Researcher: How does a binder hold a surface where greasy side chains sit among acidic ones, next to a strand offering backbone hydrogen bonds? That is the problem at this site on an AraC family transcriptional regulator from Caballeronia insecticola.

The target sequence is: MASFTTFTQRPSINDMRLSIFALDGVFDTGLTALLDTFATANELAALQGFDAAPVEVNLVGVRRRVRTALGFSAMVEPLSAVRQPDWVVVPARHAN

The starting nanobody is: QVQLQESGGGLVQAGGSLRLSCAASGSTDNIFIRGWYRQAPGKEREFVAAILSSGTTNYADSVKGRFTISRDNAKNTVYLQMNSLKPEDTAVYYCAVYKYGGGLKSYWGQGTQVTVSS

Computed backbone of the complex, before any changes:
């Protein structure tokens, strides 16, 4: 959706905030791959001594919990509880 | 929901040593990185040192061999031993932790001043 074709105002690495907006029925692999990818990236940034805080990633949703496609539940935050993100990702979900 | 309290800053002459401490309280489970950053007046905040939950450490090139990060998990405390201090180490030192849960969250202390006089 919000493609990277226009990165003319790329956020500073010091202030990058990402929200993952998870809706009920979200595919488990998509959600967990995003989380693991950014967790790994943050660990590598710390190991390589980047002069910036790791990327802040917020798992957000409509209610306090999201039910995944395979039936797991995860705690999420309402959009009002997080600072304005630089990027929002909406992982694919099972459309019923 | 992690609170961080730095201590141990102060005034020291060049060549001297200081040990900074950062005590974490609150929901301290699932912290995967503990680190130190510093900011000198008029400059960008810069990375100093980090220790991962695995025990792996990393340091900025400017402090390698002089600074040592360590932790005491029983006290939820991370330390920065700063030896052979130089005037260019003068800065506010911030403790930061990065925690899993509801995403990847960061928590920061209010900072402790370190001043190295020549």
């Amino acid at each position: 959706m919000a493609s990277f074709t226009t990165f003319t105002q790329r956020p500073s690495i010091n202030d990058m905030r990402l929200s993952i907006f998870a809706l009920d029925g979200v595919f488990d692999t998509g959600l967990t791959a995003l989380l693991d990818t950014f967790a790994t990236a943050n660990e590598l940034a710390a190991l390589q001594g980047f002069d910036a805080a790791p990327v802040e990633v917020n798992l957000v949703g409509v209610r306090r919990r999201v039910r995944t496609a395979l039936g797991f539940s995860a705690m999420v935050e309402p959009l009002s509880a997080v600072r304005q993100p630089d990027w929002v990702v909406v992982p694919a979900r099972h459309a019923n | 929901q992690v609170q961080l309290q730095e201590s141990g800053g102060g005034l020291v002459q060049a060549g001297g040593s200081l040990r900074l401490s950062c005590a974490a309280s609150g929901s301290t489970d699932n912290i995967f990185i503990r680190g130190w950053y510093r900011q000198a007046p008029g400059k960008e905040r810069e990375f100093v040192a980090a220790i991962l939950s695995s025990g792996t450490t990393n340091y900025a090139d400017s402090v390698k061999g002089r600074f040592t990060i360590s932790r005491d998990n029983a006290k939820n405390t991370v330390y920065l031993q700063m030896n052979s201090l130089k005037p260019e180490d003068t800065a506010v030192y911030y403790c930061a932790v990065y925690k899993y849960g509801g995403g990847l969250k960061s928590y920061w202390g209010q900072g402790t001043q370190v001043t190295v006089s020549s």

Modeller: All structures and outcomes here are computed, and none has been measured. Numbering runs sequentially along each chain, not by an antibody scheme. The parent means the best design so far.

Researcher: Does G102A/G103A, in the binder's CDR3, give the target a stronger partner?

Modeller: No, a weaker one is predicted. In the parent, G102 makes a backbone hydrogen bond with target L59, while G103 only grazes the target. The mutant cannot be placed reliably, so contacts don't explain the decline.

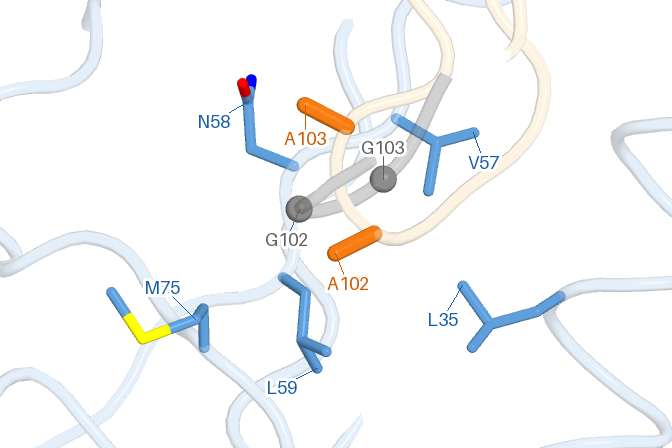
G102A/G103A near target L35, V57 and L59, with old side chains gray, new ones orange and target residues blue. Each close-up shows one of several predicted models, with close polar atoms joined by dashes; only those that persist from model to model count as bonds in the text.

Researcher: What does N58L/L104I do to binding?

Modeller: It weakens predicted binding. Binder N58, in CDR2, hydrogen-bonds to the backbone of target A46 and L47, and L104, in CDR3, rests against target F38, A39 and V57. The new pose is uncertain. Leucine's side chain cannot make those bonds, a plausible cost, though neither replacement is isolated here.

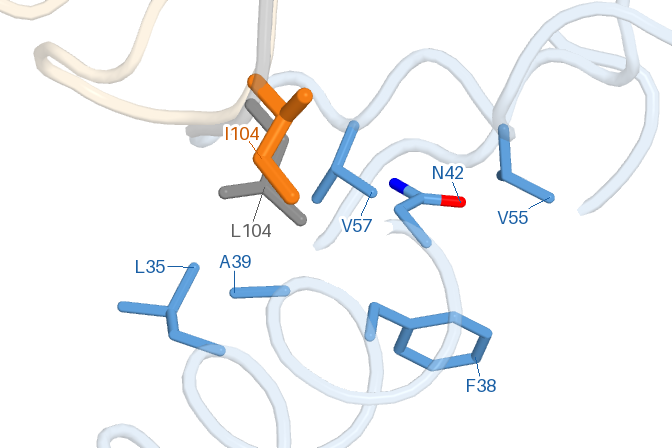
L104I near target F38, A39 and V57.

Researcher: Does L104E enhance binding?

Modeller: No, it reduces modelled binding. No dependable pose emerges, but a carboxylate probably suits the nonpolar patch around target F38 and V57 less than leucine does.

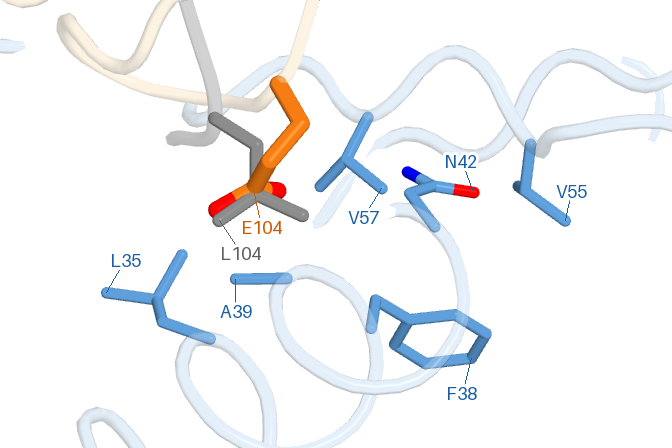
L104E beside target F38, A39 and V57.

Researcher: What consequence does G102Q/G103L have?

Modeller: Predicted binding becomes weaker. Two flexible glycines beside target L59 acquire sizeable side chains, but without a trustworthy pose I cannot say which matters.

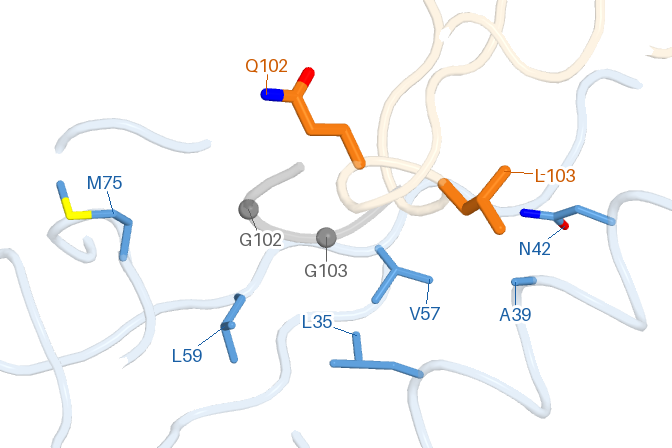
G102Q/G103L laid onto the parent's pose, near target V57, L59 and M75.

Researcher: With T56W/Y98I, should we expect improvement?

Modeller: No, expect a decline. The parent's T56, in CDR2, touches target L47, and its Y98, in CDR3, touches target P54. Both change shape considerably, which might spoil the fit, but the mutant's placement is unresolved.

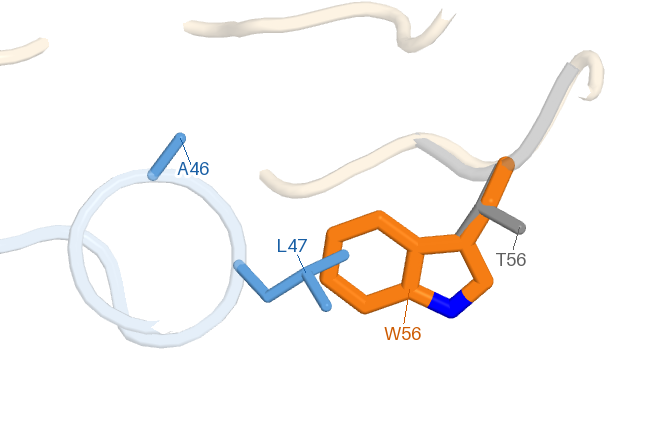
T56W laid onto the parent's pose, near target A46 and L47.

Researcher: Does G102L/L104M make a stronger partner?

Modeller: Yes, a stronger one is predicted, and it becomes the parent. L102 keeps the backbone bond to target L59 and adds packing against target M75, V76 and E77, while M104 retains leucine's contacts. The added burial at 102 seems the likelier cause, although the replacements come together.

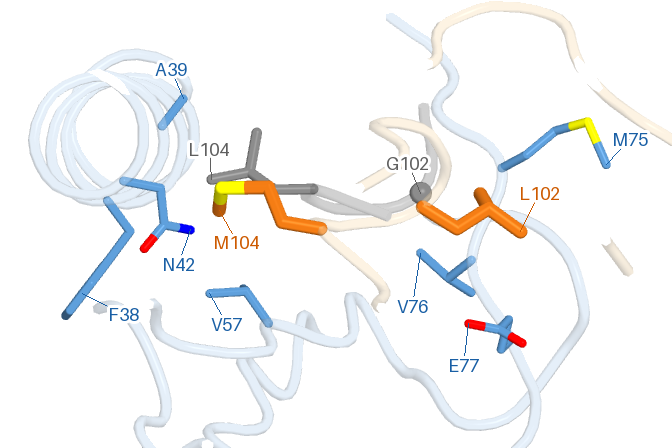
G102L/L104M with target F38, V57, M75, V76 and E77.

Researcher: What does L52F, in CDR2, do?

Modeller: It weakens computed binding. Both side chains contact target A46 and L47, but binder T56 loses target L47 and binder F47 loses target F50, while binder N58 gains packing. The larger ring may unsettle its neighbours.

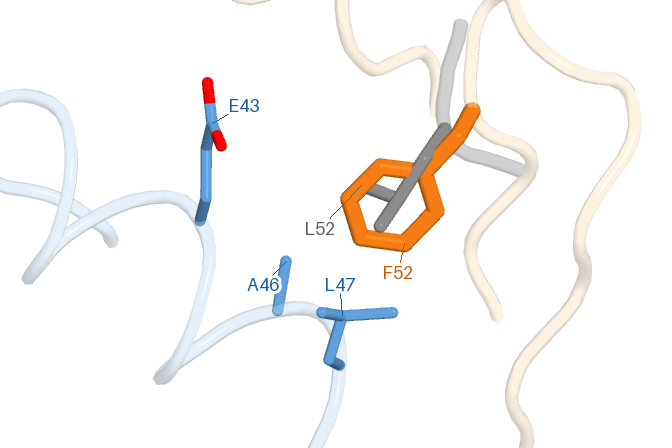
L52F beside target E43, A46 and L47.

Researcher: Does L52D/G103I enhance binding?

Modeller: No, it greatly reduces predicted binding, leaving no reliable pose. Aspartate would bring charge to leucine's nonpolar contact with target A46 and L47, though the branched isoleucine at 103 could also contribute.

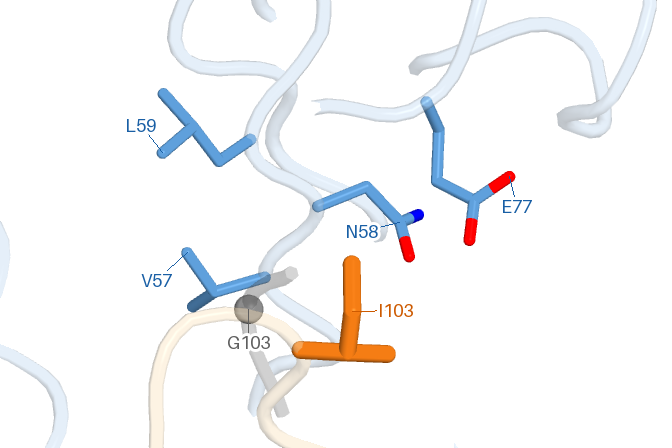
G103I near target V57, N58, L59 and E77.

Researcher: What follows from Y98M/M104L?

Modeller: Modelled binding becomes stronger, and both replacements carry forward. Y98 lies against target F50 and P54, whereas M98 meets target N42. Position 104 keeps its contacts. Binder F32 and I33 gain packing on the target helix, although Y100 loses its bond to target E43. Flexible methionine may let CDR1 settle closer.

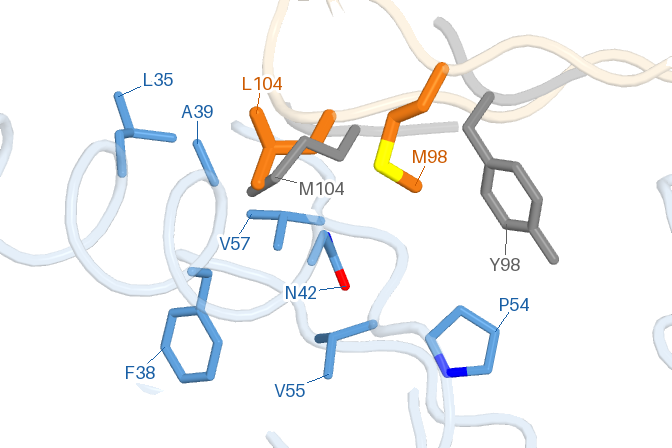
Y98M/M104L with target F38, N42, P54 and V57.

Researcher: Should we expect I33Y/S106D to improve the binder?

Modeller: No, expect a steep decline. I33, in CDR1, fits against target N42, E43 and A46, and S106, in CDR3, hydrogen-bonds to target E56. Tyrosine might crowd the helix and aspartate repel that glutamate, but there is no credible pose to check.

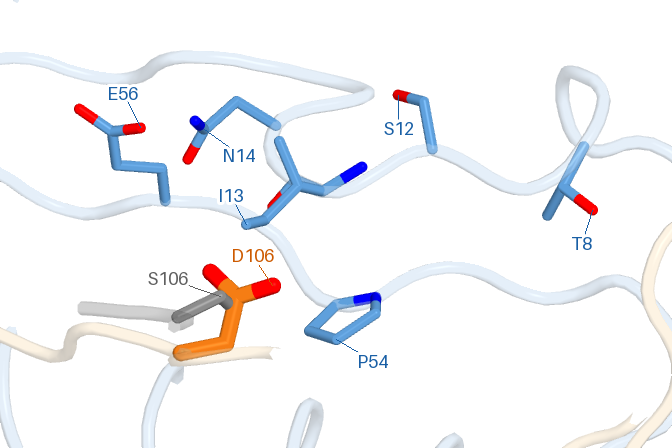
S106D near target P54 and E56.

Researcher: Does L52F make a stronger partner of the current parent?

Modeller: No, a far weaker one is predicted. L52 now lies against target E43 and L47, and the mutant has no settled placement. Two backgrounds therefore suggest that this spot prefers leucine to the ring.

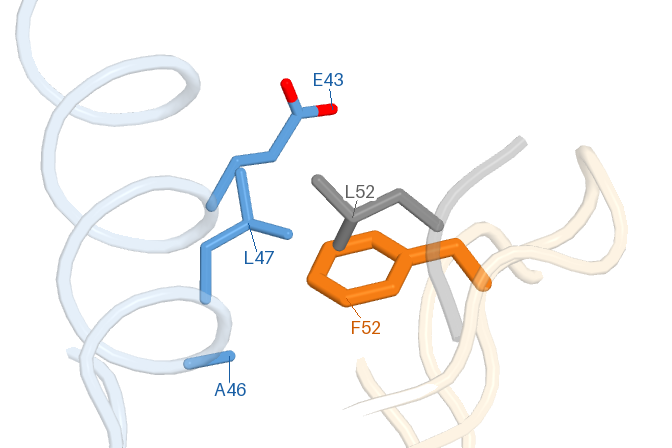
L52F near target E43, A46 and L47.

Researcher: What does L102G/S106G do to binding?

Modeller: It weakens predicted binding, and the pose shifts. G102 keeps the backbone bond but gives up packing on target M75, V76 and E77. G106 loses the hydrogen bonds to target E56 and merely brushes it. Either loss could matter.

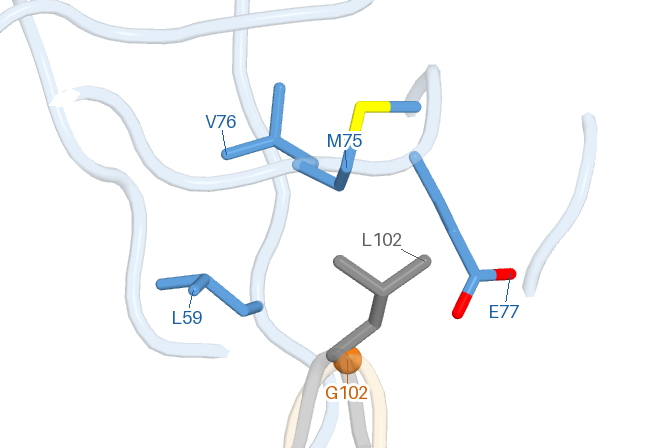
L102G with target L59, M75, V76 and E77.

Researcher: Does N58D in the binder enhance binding?

Modeller: No, it sharply reduces computed binding. The pose is uncertain, but asparagine can donate hydrogen bonds to the backbone carbonyls of target A46 and L47. Aspartate, nearly the same shape, cannot, and its charge probably repels them.

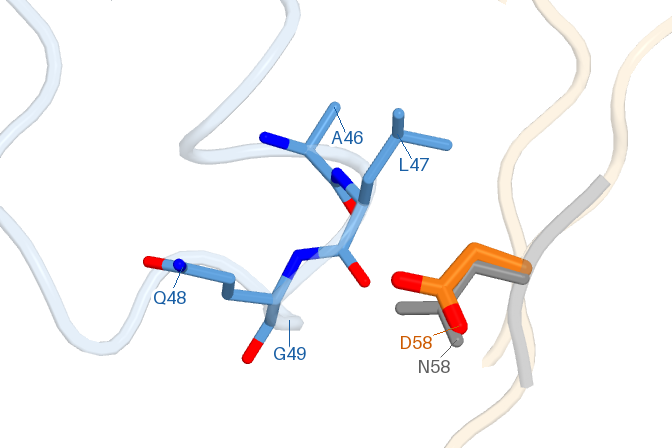
N58D laid onto the parent's pose, near target A46, L47 and G49.

Researcher: What consequence does L104I have on its own?

Modeller: Predicted binding becomes stronger, making this the parent. Isoleucine keeps the packing on target F38, A39 and V57 and the backbone bond to V57, while framework F47 regains target F50. Beta branching may favour a strand-like backbone, though the contacts hardly explain the gain. This casts suspicion on N58L in the earlier pair, albeit in another background.

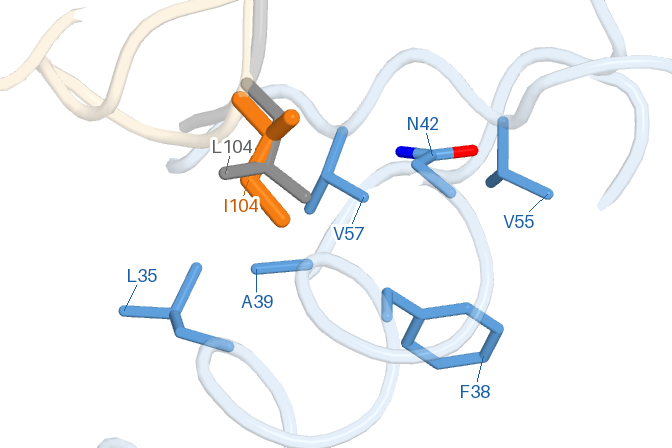
L104I among target F38, A39 and V57.

Researcher: If we introduce I33M, should we expect improvement?

Modeller: No, expect a large decline. Methionine trades isoleucine's contacts with target N42, E43 and A46 for target F50, and binder F32 and M98 also lose helix contacts. Isoleucine's shape seems to support this whole cluster.

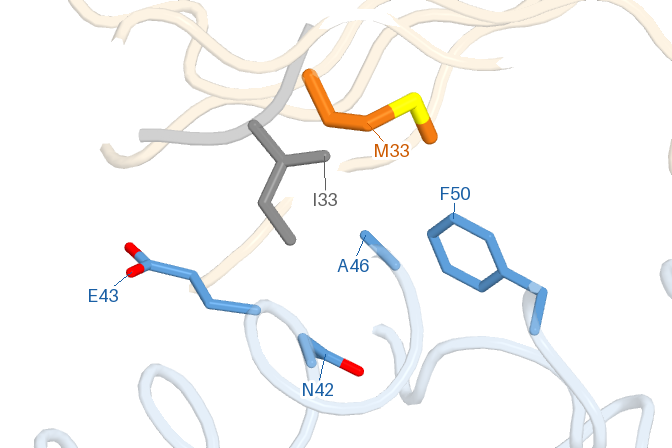
I33M with target N42, E43, A46 and F50.

Researcher: Does L52V/G103I give the target a stronger partner?

Modeller: No, a much weaker one is predicted. V52 still reaches target E43 and L47. I103, like glycine, makes scant contact, while neighbouring L102 loses its bond to target L59 and its packing on target M75. That suggests a disturbed CDR3, without clearing valine.

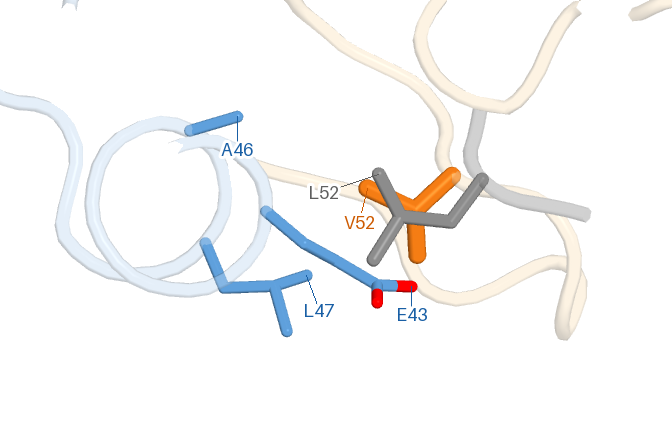
L52V beside target E43, A46 and L47.

Researcher: What does N58T/K105N do?

Modeller: It greatly weakens modelled binding. K105, in CDR3, forms a salt bridge with target E77 and hydrogen-bonds to the target's own N58. Asparagine lacks that charge, and threonine at binder 58 may be too short to reach the helix backbone. With no reliable pose, both remain inferences.

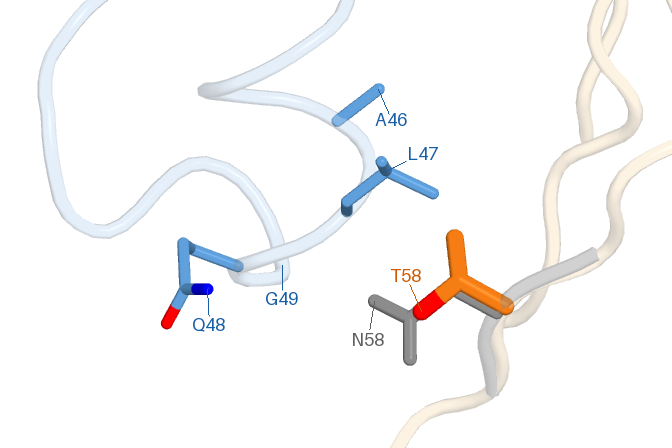
N58T laid onto the parent's pose, near target A46 and L47.

Researcher: Does I33V/L102Q enhance binding?

Modeller: No, predicted binding falls steeply. V33 keeps target A46 and picks up F50, but loses N42 and E43. Q102 retains much of leucine's contact and hydrogen-bonds to the backbone of target V76. That bond apparently cannot offset poorer helix packing, greater polarity at 102, or both.

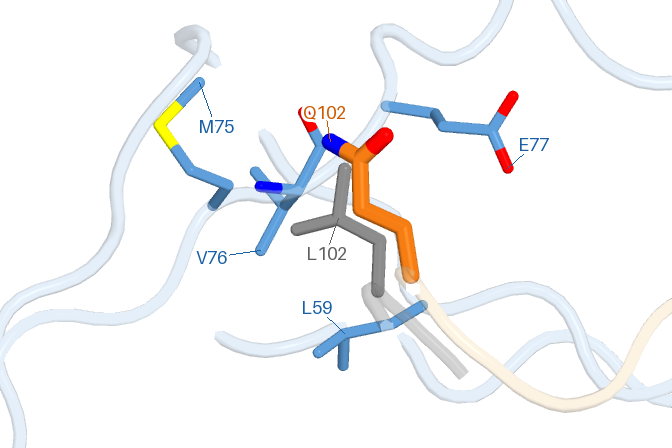
L102Q with target L59, M75, V76 and E77.

Researcher: What consequence does Y100K/G103H have?

Modeller: Computed binding becomes stronger, and this mutant becomes the parent. In CDR3, K100 keeps tyrosine's contact with target A39 but not its hydrogen bond to target D36. Where glycine hardly engages, H103 lies against target N58, L59 and E77 and bonds to the L59 backbone. Binder L102 gives up its own backbone bond and moves onto target L59 and A74. Histidine's contacts may explain the gain, but lysine could also suit the nearby acids.

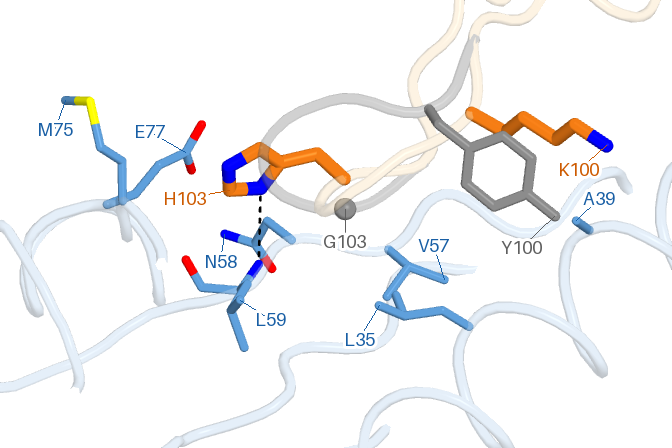
Y100K/G103H with target A39, N58, L59 and E77.

Researcher: Which design is best overall?

Modeller: That one, carrying Y98M/Y100K/G102L/G103H/L104I. It is predicted to bind far better than the start, with a confidently modelled interface.

Its sequence is: QVQLQESGGGLVQAGGSLRLSCAASGSTDNIFIRGWYRQAPGKEREFVAAILSSGTTNYADSVKGRFTISRDNAKNTVYLQMNSLKPEDTAVYYCAVMKKGLHIKSYWGQGTQVTVSS

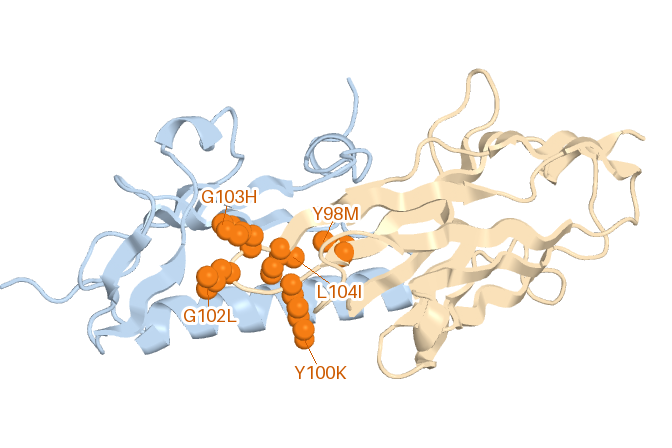
The whole final complex, with the target pale blue, the binder pale orange and side chains that differ from the start as orange spheres.

Researcher: What does this target want from a binder?

Modeller: Along the target's strand, the predictions favour a CDR3 that combines backbone hydrogen bonds with nonpolar packing: isoleucine at 104 against target F38, A39 and V57, and leucine at 102. Around these sit polar binder residues, with H103 bonding to target L59, K105 pairing with target E77 and S106 bonding to target E56. Along the helix, they favour binder I33, L52 and M98 for packing, K100 beside target A39, and a hydrogen-bond donor, asparagine, at binder 58. The evidence is cleanest at 33, 52, 58 and 104, since the rest comes from paired replacements.

They disfavour acids at binder 58 and 104, phenylalanine at 52 and methionine at 33. Every mutant with alanine, leucine or isoleucine at 103 also declines, though always alongside another replacement. Hydrophobicity alone appears insufficient here, because similarly greasy side chains of different shapes fare very differently.